A loop glycine, bare of any side chain, sits amid the alanines and prolines of this site, with arginines around the edges. The target is a DUF192 domain-containing protein from Conexibacter, possibly just one domain of it, and the binder is a nanobody. Every structure and binding outcome here comes from computation, and none from an assay.

Target: MCPNRLLPLARQPLLPPLDRLDARRAATPLARLRGLAGIAPDEVAATTALLLPRTRSIHTFAMRFPLDLVWIGHDGRAVRIDAAVPPRRLRACARAAEVLELPAGTALVARLRPGAPVR

Starting nanobody: QVQLVESGGGLVQAGGSLRLSCAASGFIVSLYEMHWYRQAPGKEREWVAAITPGDGKTHYADSVKGRFTISRDNAKNTVYLQMNSLKPEDTAVYYCNVIVEDDSGTLNKYWGQGTQVTVSS

The predicted pose of the binder on its target:
């Protein structure tokens, strides 16, 4: 089930195997700032993902669960994957054009490696 | 079919220790990221710890770091939470959690039934 706050956001197509995620695009500055913050662990679905365009740094201060982060370069390929980033942290990737945020623990992200096409 | 069964909870004095177990079936624990959560009465469910697949890196919530240790025994297909220096605020039902794909490749989130931990002052 998609969290209510994410429903208005446009879907973001991703390449296999990530196309199995219900990925949405955080197109506004407010959506990028909020990310997945404040969403309860039992309200977030296994398939939930949020792409933050034009984003090279994120924080997890208001997160209620750990995040997996896929940092995506200008070529649409993964440049770095940060697994199980706890709440109340800062992360940045200077080579990234954007970042995909999702609840930590999806098997799809665990098998992804740098260089893999994402979008 | 995926199943998670927590055990090892109980009543313990502050400063004491407990080890929780999460016996898993229907998947191989070392191939998936395994999590512990907890929920105290009247409070929202709170993330506690995670262990990553393969390399077994561990991550902890700030409130338990240095006191709790997540681990796994791949031969028994079981995940553990060693809880030391327990405090009354650790009182909660503890749940293990995993995300596993089904036969069609659909991701599903699974929770165990929980095990009660009560820390008396």
């Amino acid at each position: 089930m998609c969290p209510n706050r994410l429903l208005p956001l446009a879907r973001q197509p991703l390449l296999p195997p990530l196309d199995r995620l219900d990925a949405r695009r955080a197109a506004t500055p407010l959506a990028r700032l909020r990310g997945l913050a404040g969403i309860a662990p039992d309200e977030v679905a296994a398939t939930t993902a949020l792409l933050l365009p034009r984003t090279r740094s994120i924080h997890t201060f208001a997160m209620r669960f750990p995040l997996d982060l896929v940092w995506i370069g200008h070529d649409g390929r993964a440049v770095r994957i940060d697994a199980a980033v706890p709440p109340r942290r800062l992360r940045a990737c200077a080579r990234a054009a954007e970042v995909l945020e999702l609840p930590a623990g999806t098997a799809l992200v665990a098998r992804l490696r740098p260089g893999a096409p994402v979008r | 079919q995926v199943q998670l069964v927590e055990s090892g909870g109980g009543l313990v004095q502050a400063g004491g220790s407990l080890r929780l177990s999460c016996a898993a079936s229907g998947f191989i624990v070392s191939l998936y990221e395994m999590h512990w959560y907890r929920q105290a009465p009247g409070k929202e469910r709170e993330w506690v710890a995670a262990i990553t697949p393969g390399d077994g890196k561990t991550h902890y919530a700030d409130s338990v770091k240095g006191r709790f240790t997540i681990s796994r025994d791949n031969a028994k297909n079981t995940v553990y939470l060693q809880m030391n220096s327990l405090k009354p605020e650790d009182t909660a039902v503890y749940y293990c959690n995993v995300i596993v794909e089904d036969d069609s490749g659909t991701l599903n989130k699974y929770w165990g039934q929980g095990t009660q931990v009560t820390v008396s002052s």

Numbering runs sequentially along each chain, with no antibody scheme. All replacements are in the binder, and each step is compared with the running best, initially the starting design.

We begin with I to K at position 99, in CDR3, where isoleucine packs on the target's A46, G105 and T106. The predicted effect on binding is unfavorable, so isoleucine stays. No reliable pose emerges, perhaps because this uncharged patch offers lysine no partner.

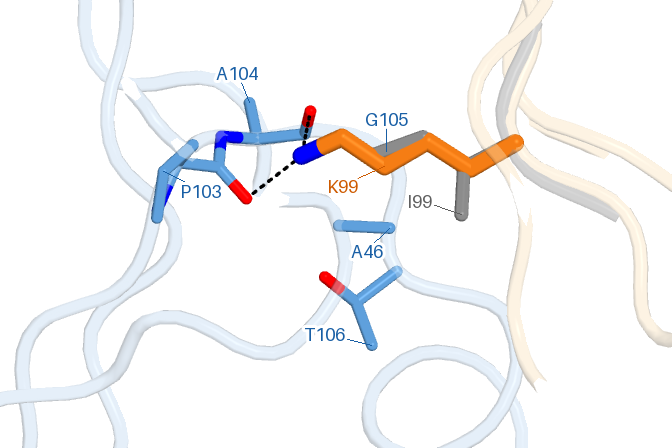
I to K at position 99 near target A46, G105 and T106, with the old side chain gray, the new one orange and target residues blue. Only one of the repeated predictions is pictured each time, with dashes for its possible hydrogen bonds; the text follows the consensus of the predictions, so the two can differ.

Next, I to E at position 99 puts the opposite charge against those same residues. The computed binding outlook is strongly negative, and it is dropped. Again the pose is uncertain. Since both signs fare poorly, burying any charge here is probably costly.

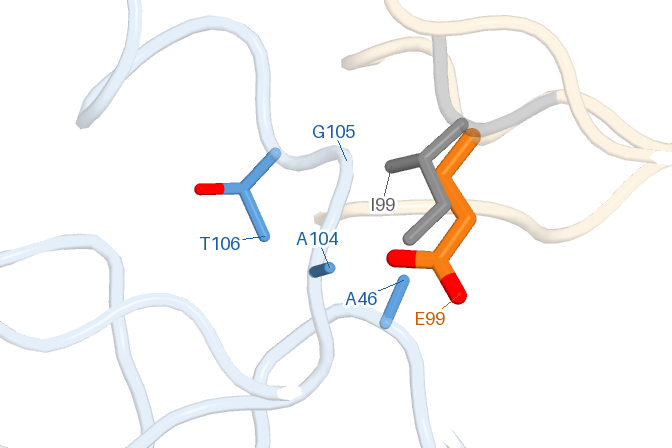
I to E at position 99, overlaid on the earlier design's pose, near target A46, G105 and T106.

I to S at position 99 offers that patch a small, neutral side chain. My guess from the prediction is that it weakens binding, so I99 remains. This variant also lacks a dependable pose, suggesting that isoleucine's nonpolar bulk matters too.

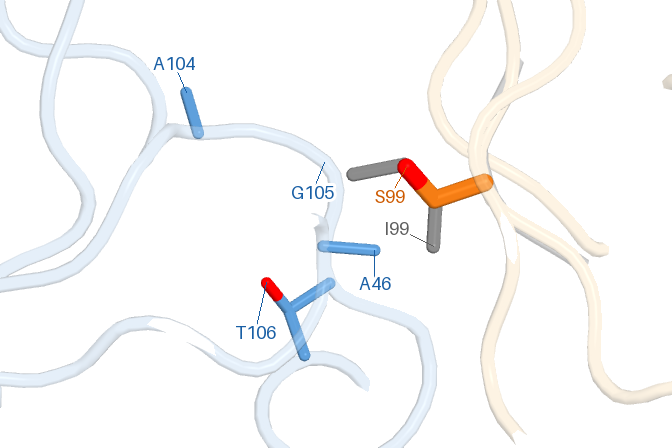
I to S at position 99, near target A46, G105 and T106.

Then comes E to L at position 33, in CDR1. The glutamate packs on target A104 and G105, hydrogen-bonds to the latter's backbone and lies near target D68. The modelled effect is favorable, making this the running best. Leucine keeps that packing and adds target A84. Binder W111 gains target D42, while binder Y32 and I99 lose target A107 and T106, respectively. Removing the repulsion with D68 and covering alanines plausibly outweighs the lost hydrogen bond.

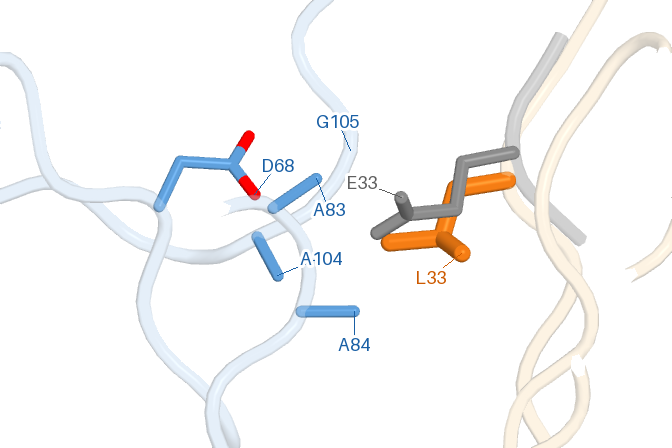
E to L at position 33, near target D68, A84, A104 and G105.

N to S at position 108 changes a CDR3 residue that only grazes target A46. The predicted outlook is positive, and serine is carried forward. It grazes A46 just as lightly, so the contacts don't explain the gain.

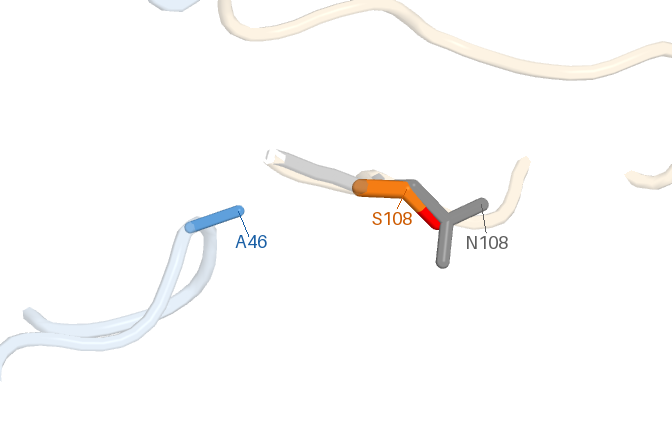
N to S at position 108, beside target A46.

S to G at position 108 removes the side chain brushing target A46. I expect binding to be about unchanged, and serine stays. Glycine still skims A46, and binder K109 now packs on it. The serine hydroxyl seems dispensable.

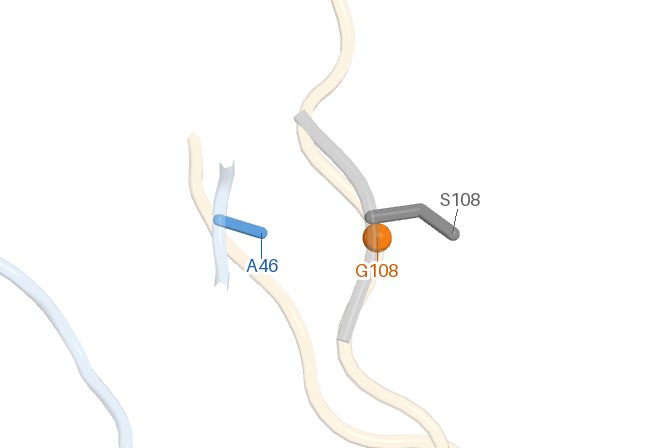
S to G at position 108, beside target A46.

L to T at position 107 shortens a CDR3 residue resting on target A46, T47 and L108. The computed effect is unfavorable, so leucine is retained. Threonine reaches only A46, and the lost nonpolar packing is the likely cost.

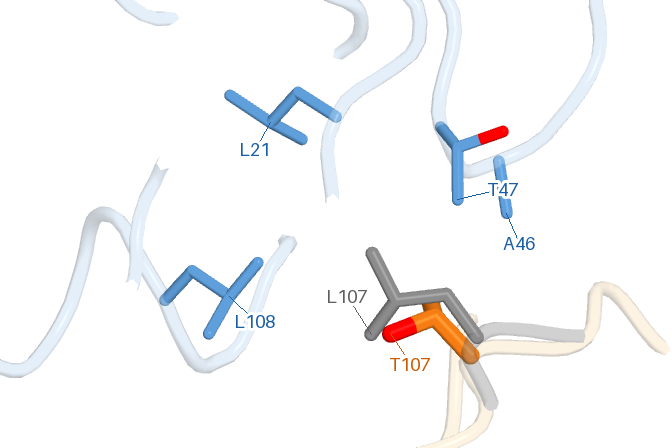
L to T at position 107, near target L21, A46, T47 and L108.

S to L at position 108 adds bulk where serine brushes target A46. The modelled outlook is neutral, leaving the running best in place. Leucine makes only the same glancing contact, so there appears to be little here to grip.

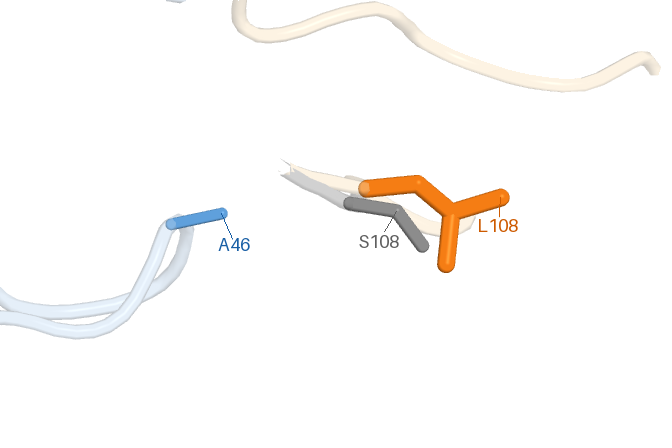
S to L at position 108, beside target A46.

The next step combines L to G at position 33, G to D at 105 and L to Y at 107. Binder L33 covers target A84, A104 and G105, binder G105 grazes target R20, and binder L107 meets target A46, T47 and L108. I expect much weaker binding, and none is kept. No trustworthy pose results. Stripping away L33's side chain may contribute, but the replacements cannot be separated.

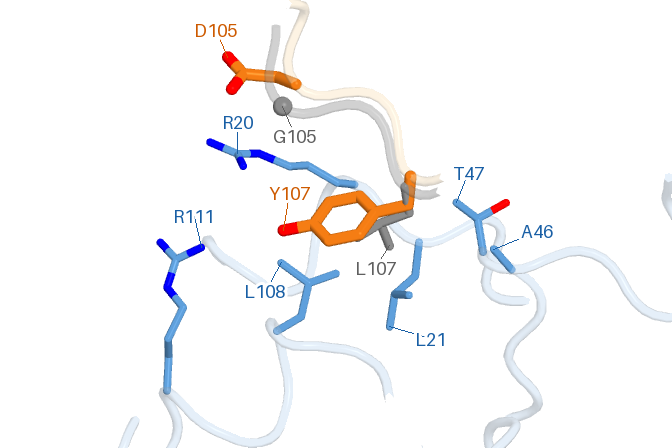
L to Y at position 107 and G to D at 105, near target R20, A46, T47 and L108.

Now take L to H at position 33, H to F at 35 and G to Q at 105. L33 and binder G105 start as before, while H35 packs on target P66 and hydrogen-bonds to the backbone of target A104. The predicted effect is unfavorable, and the set is discarded. H33 touches only target G105, F35 packs on target P66, A104 and G105, and Q105 on target R20. The new packing may not repay the lost hydrogen bond and leucine contacts.

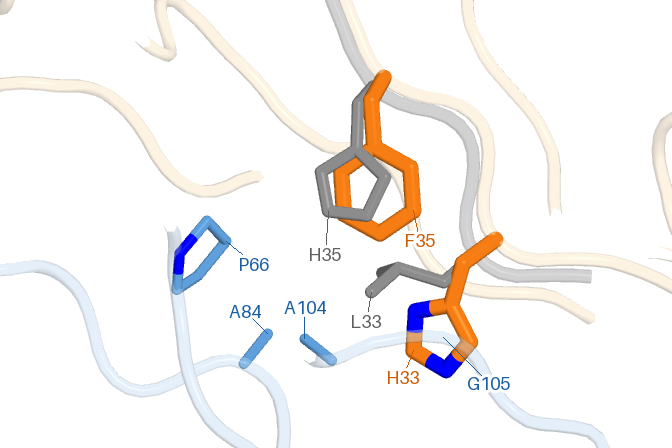
H to F at position 35 and L to H at 33, near target P66, A84, A104 and G105.

Another step joins I to T at position 28, T to S at 52 and S to L at 104, one in each CDR. T52 brushes target A84, and the others have no lasting target contact. The computed outlook is positive, so all three enter the running best. None of the new residues touches the target consistently, leaving the gain unexplained and its source unknown.

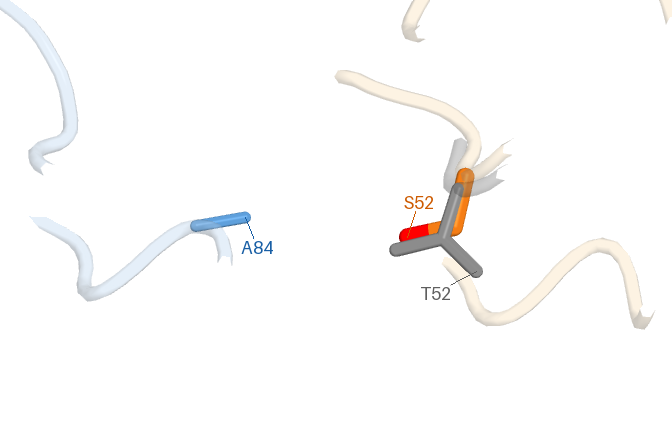
T to S at position 52, beside target A84.

Within CDR3 come I to G at position 99, G to A at 105 and S to A at 108. Here I99 packs on target A46 and T106, binder G105's backbone hydrogen-bonds to target R20, and S108 grazes target A46. My guess from the model is weaker binding, so these are left behind. G99 merely skims target G105, A105 and A108 keep their predecessors' contacts, and binder K109 adds packing on target V44. Losing isoleucine is a plausible cause, given the earlier steps.

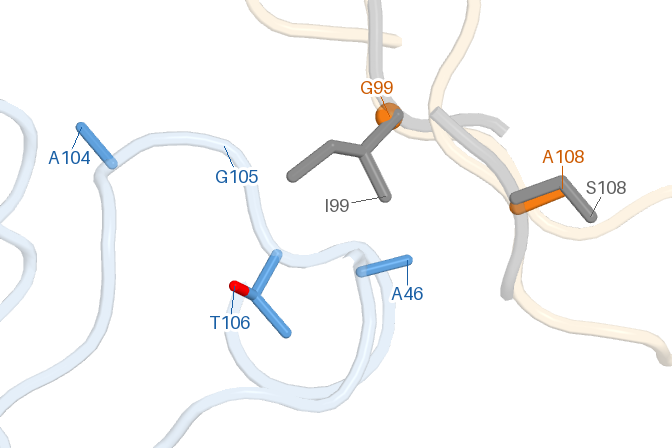
I to G at position 99 and S to A at 108, near target A46, G105 and T106.

Next are L to S at position 33, I to T at 99 and K to H at 109. L33 and I99 hold their nonpolar patches, and K109 hydrogen-bonds to the backbone of target P41 and V44. The modelled effect is strongly unfavorable, and nothing carries forward. S33 keeps only target G105, and T99 scarcely reaches target A46 and G105. H109 bonds to the backbone of target V44 and A46 and packs on A45 and A46. Elsewhere, contacts with target A107 and A104 appear, but others with P66, R20 and P41 vanish. Shrinking both hydrophobic residues probably loosens the fit.

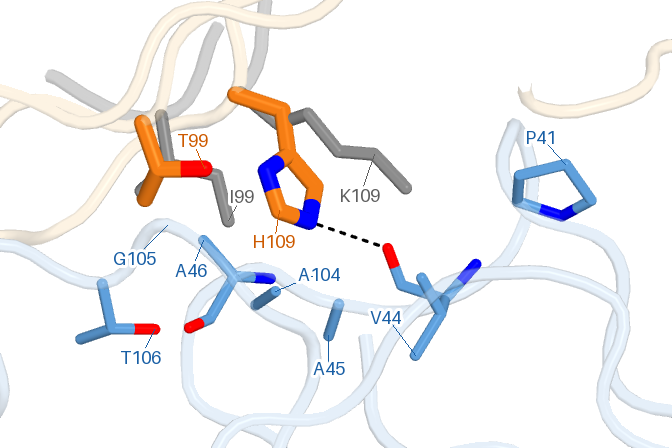
K to H at position 109 and I to T at 99, near target P41, V44, A46 and T106.

Then we have L to V at position 33, S to T at 52 and P to A at 53. Only L33 has steady contacts, with target A84, A104 and G105. The predicted outlook is negative, so the running best stands. V33 retains just target G105, T52 brushes A84, and A53 makes no steady contact. Binder Y32 and H35 gain packing on target A107 and A104, respectively. Valine may be too short, though it isn't tested alone.

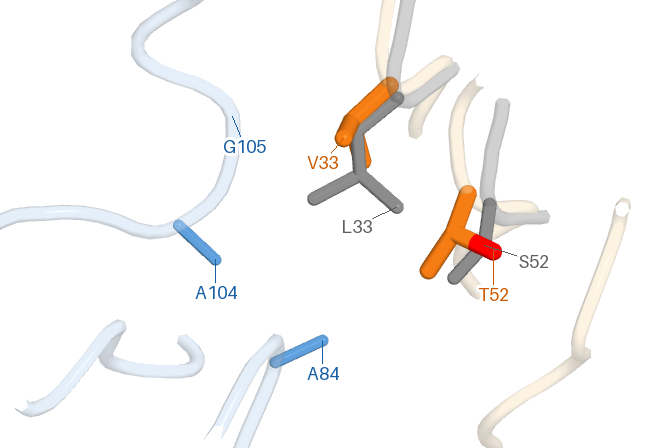
L to V at position 33 and S to T at 52, near target A84, A104 and G105.

G to V at position 105 alters the binder residue whose backbone bonds to target R20. I expect weaker binding, and glycine stays. The hydrogen bond survives, so contacts give no explanation. Possibly the loop needs glycine's backbone freedom.

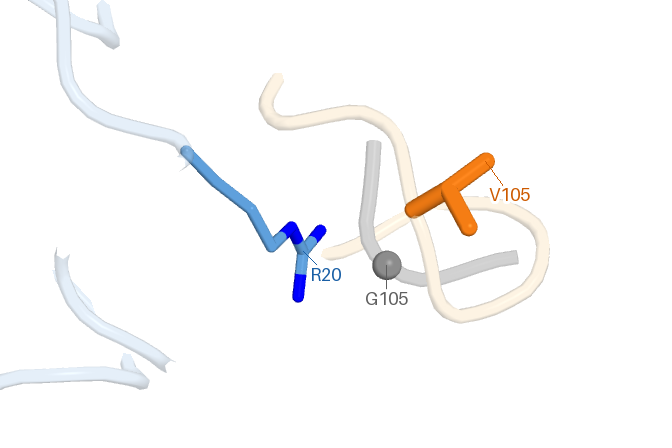
G to V at position 105, beside target R20.

L to Y at position 33 enlarges the residue covering target A84, A104 and G105. The computed effect is strongly unfavorable, so leucine remains. Tyrosine loses A104, while binder H35 shifts its packing from target P66 to A104. The ring probably fits poorly and displaces its neighbor.

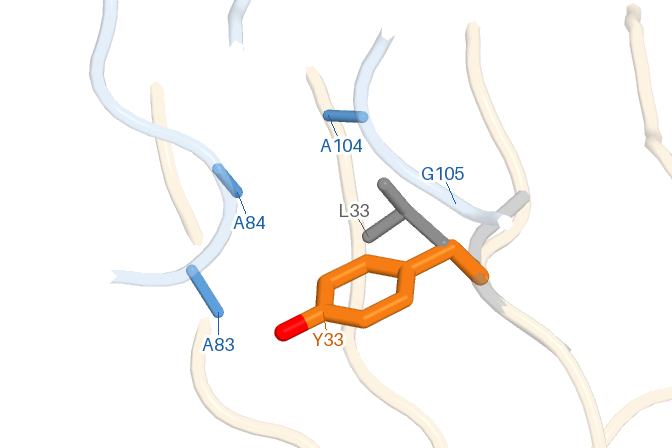
L to Y at position 33, near target A84, A104 and G105.

Consider L to K at position 33, E to R at 101 and L to F at 107. L33 covers its usual patch, E101 forms salt bridges with target R20 and R111 and packs on A107, and L107 rests on target T47 and L108. The modelled outlook is strongly negative, and the set is dropped. No convincing pose emerges. Facing arginines with another arginine is a likely problem, though either other replacement could contribute.

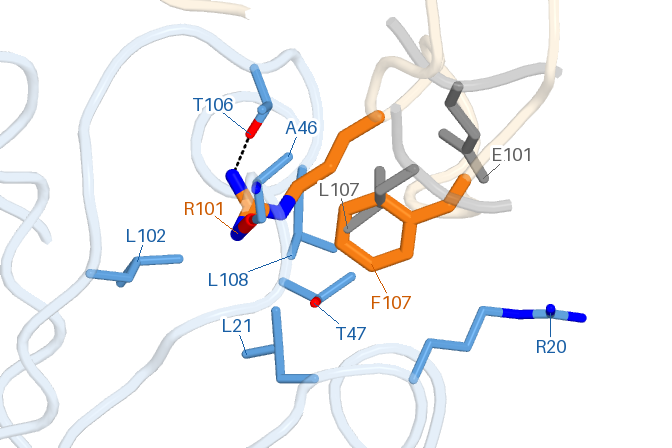
E to R at position 101 and L to F at 107, near target R20, A46, T47 and L108.

The overall best carries I to T at position 28, E to L at 33, T to S at 52, S to L at 104 and N to S at 108. It is predicted to bind far better than the start, with a confidently modelled interface.

Final nanobody: QVQLVESGGGLVQAGGSLRLSCAASGFTVSLYLMHWYRQAPGKEREWVAAISPGDGKTHYADSVKGRFTISRDNAKNTVYLQMNSLKPEDTAVYYCNVIVEDDLGTLSKYWGQGTQVTVSS

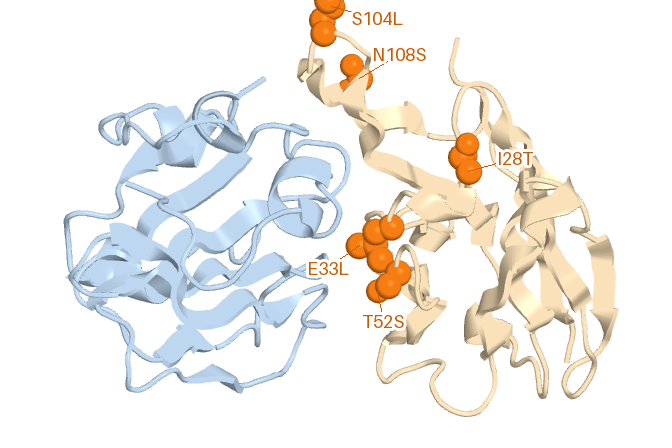
The final complex, with the target pale blue, the binder pale orange and side chains that differ from the start as orange spheres.

The predictions favor medium-sized hydrophobic side chains at the binder's core contacts: L33 on target A84, A104 and G105, I99 on target A46 and T106, and L107 on target T47 and L108. They also favor glycine at binder position 105, while serine, glycine and leucine do about equally at 108.

Other contacts in the best model look worth keeping, though none is tested alone. Binder E44, D62 and E101 pair with target R64, R88/R89 and R20/R111, respectively. Binder H35 and K109 hydrogen-bond to target backbone, and framework aromatics Y37, W47 and W111 cover target prolines.

What the predictions disfavor is charge or a small side chain at binder position 99, glutamate or tyrosine at 33, threonine at 107, valine at 105 and, less certainly, positive charge facing the target's arginines.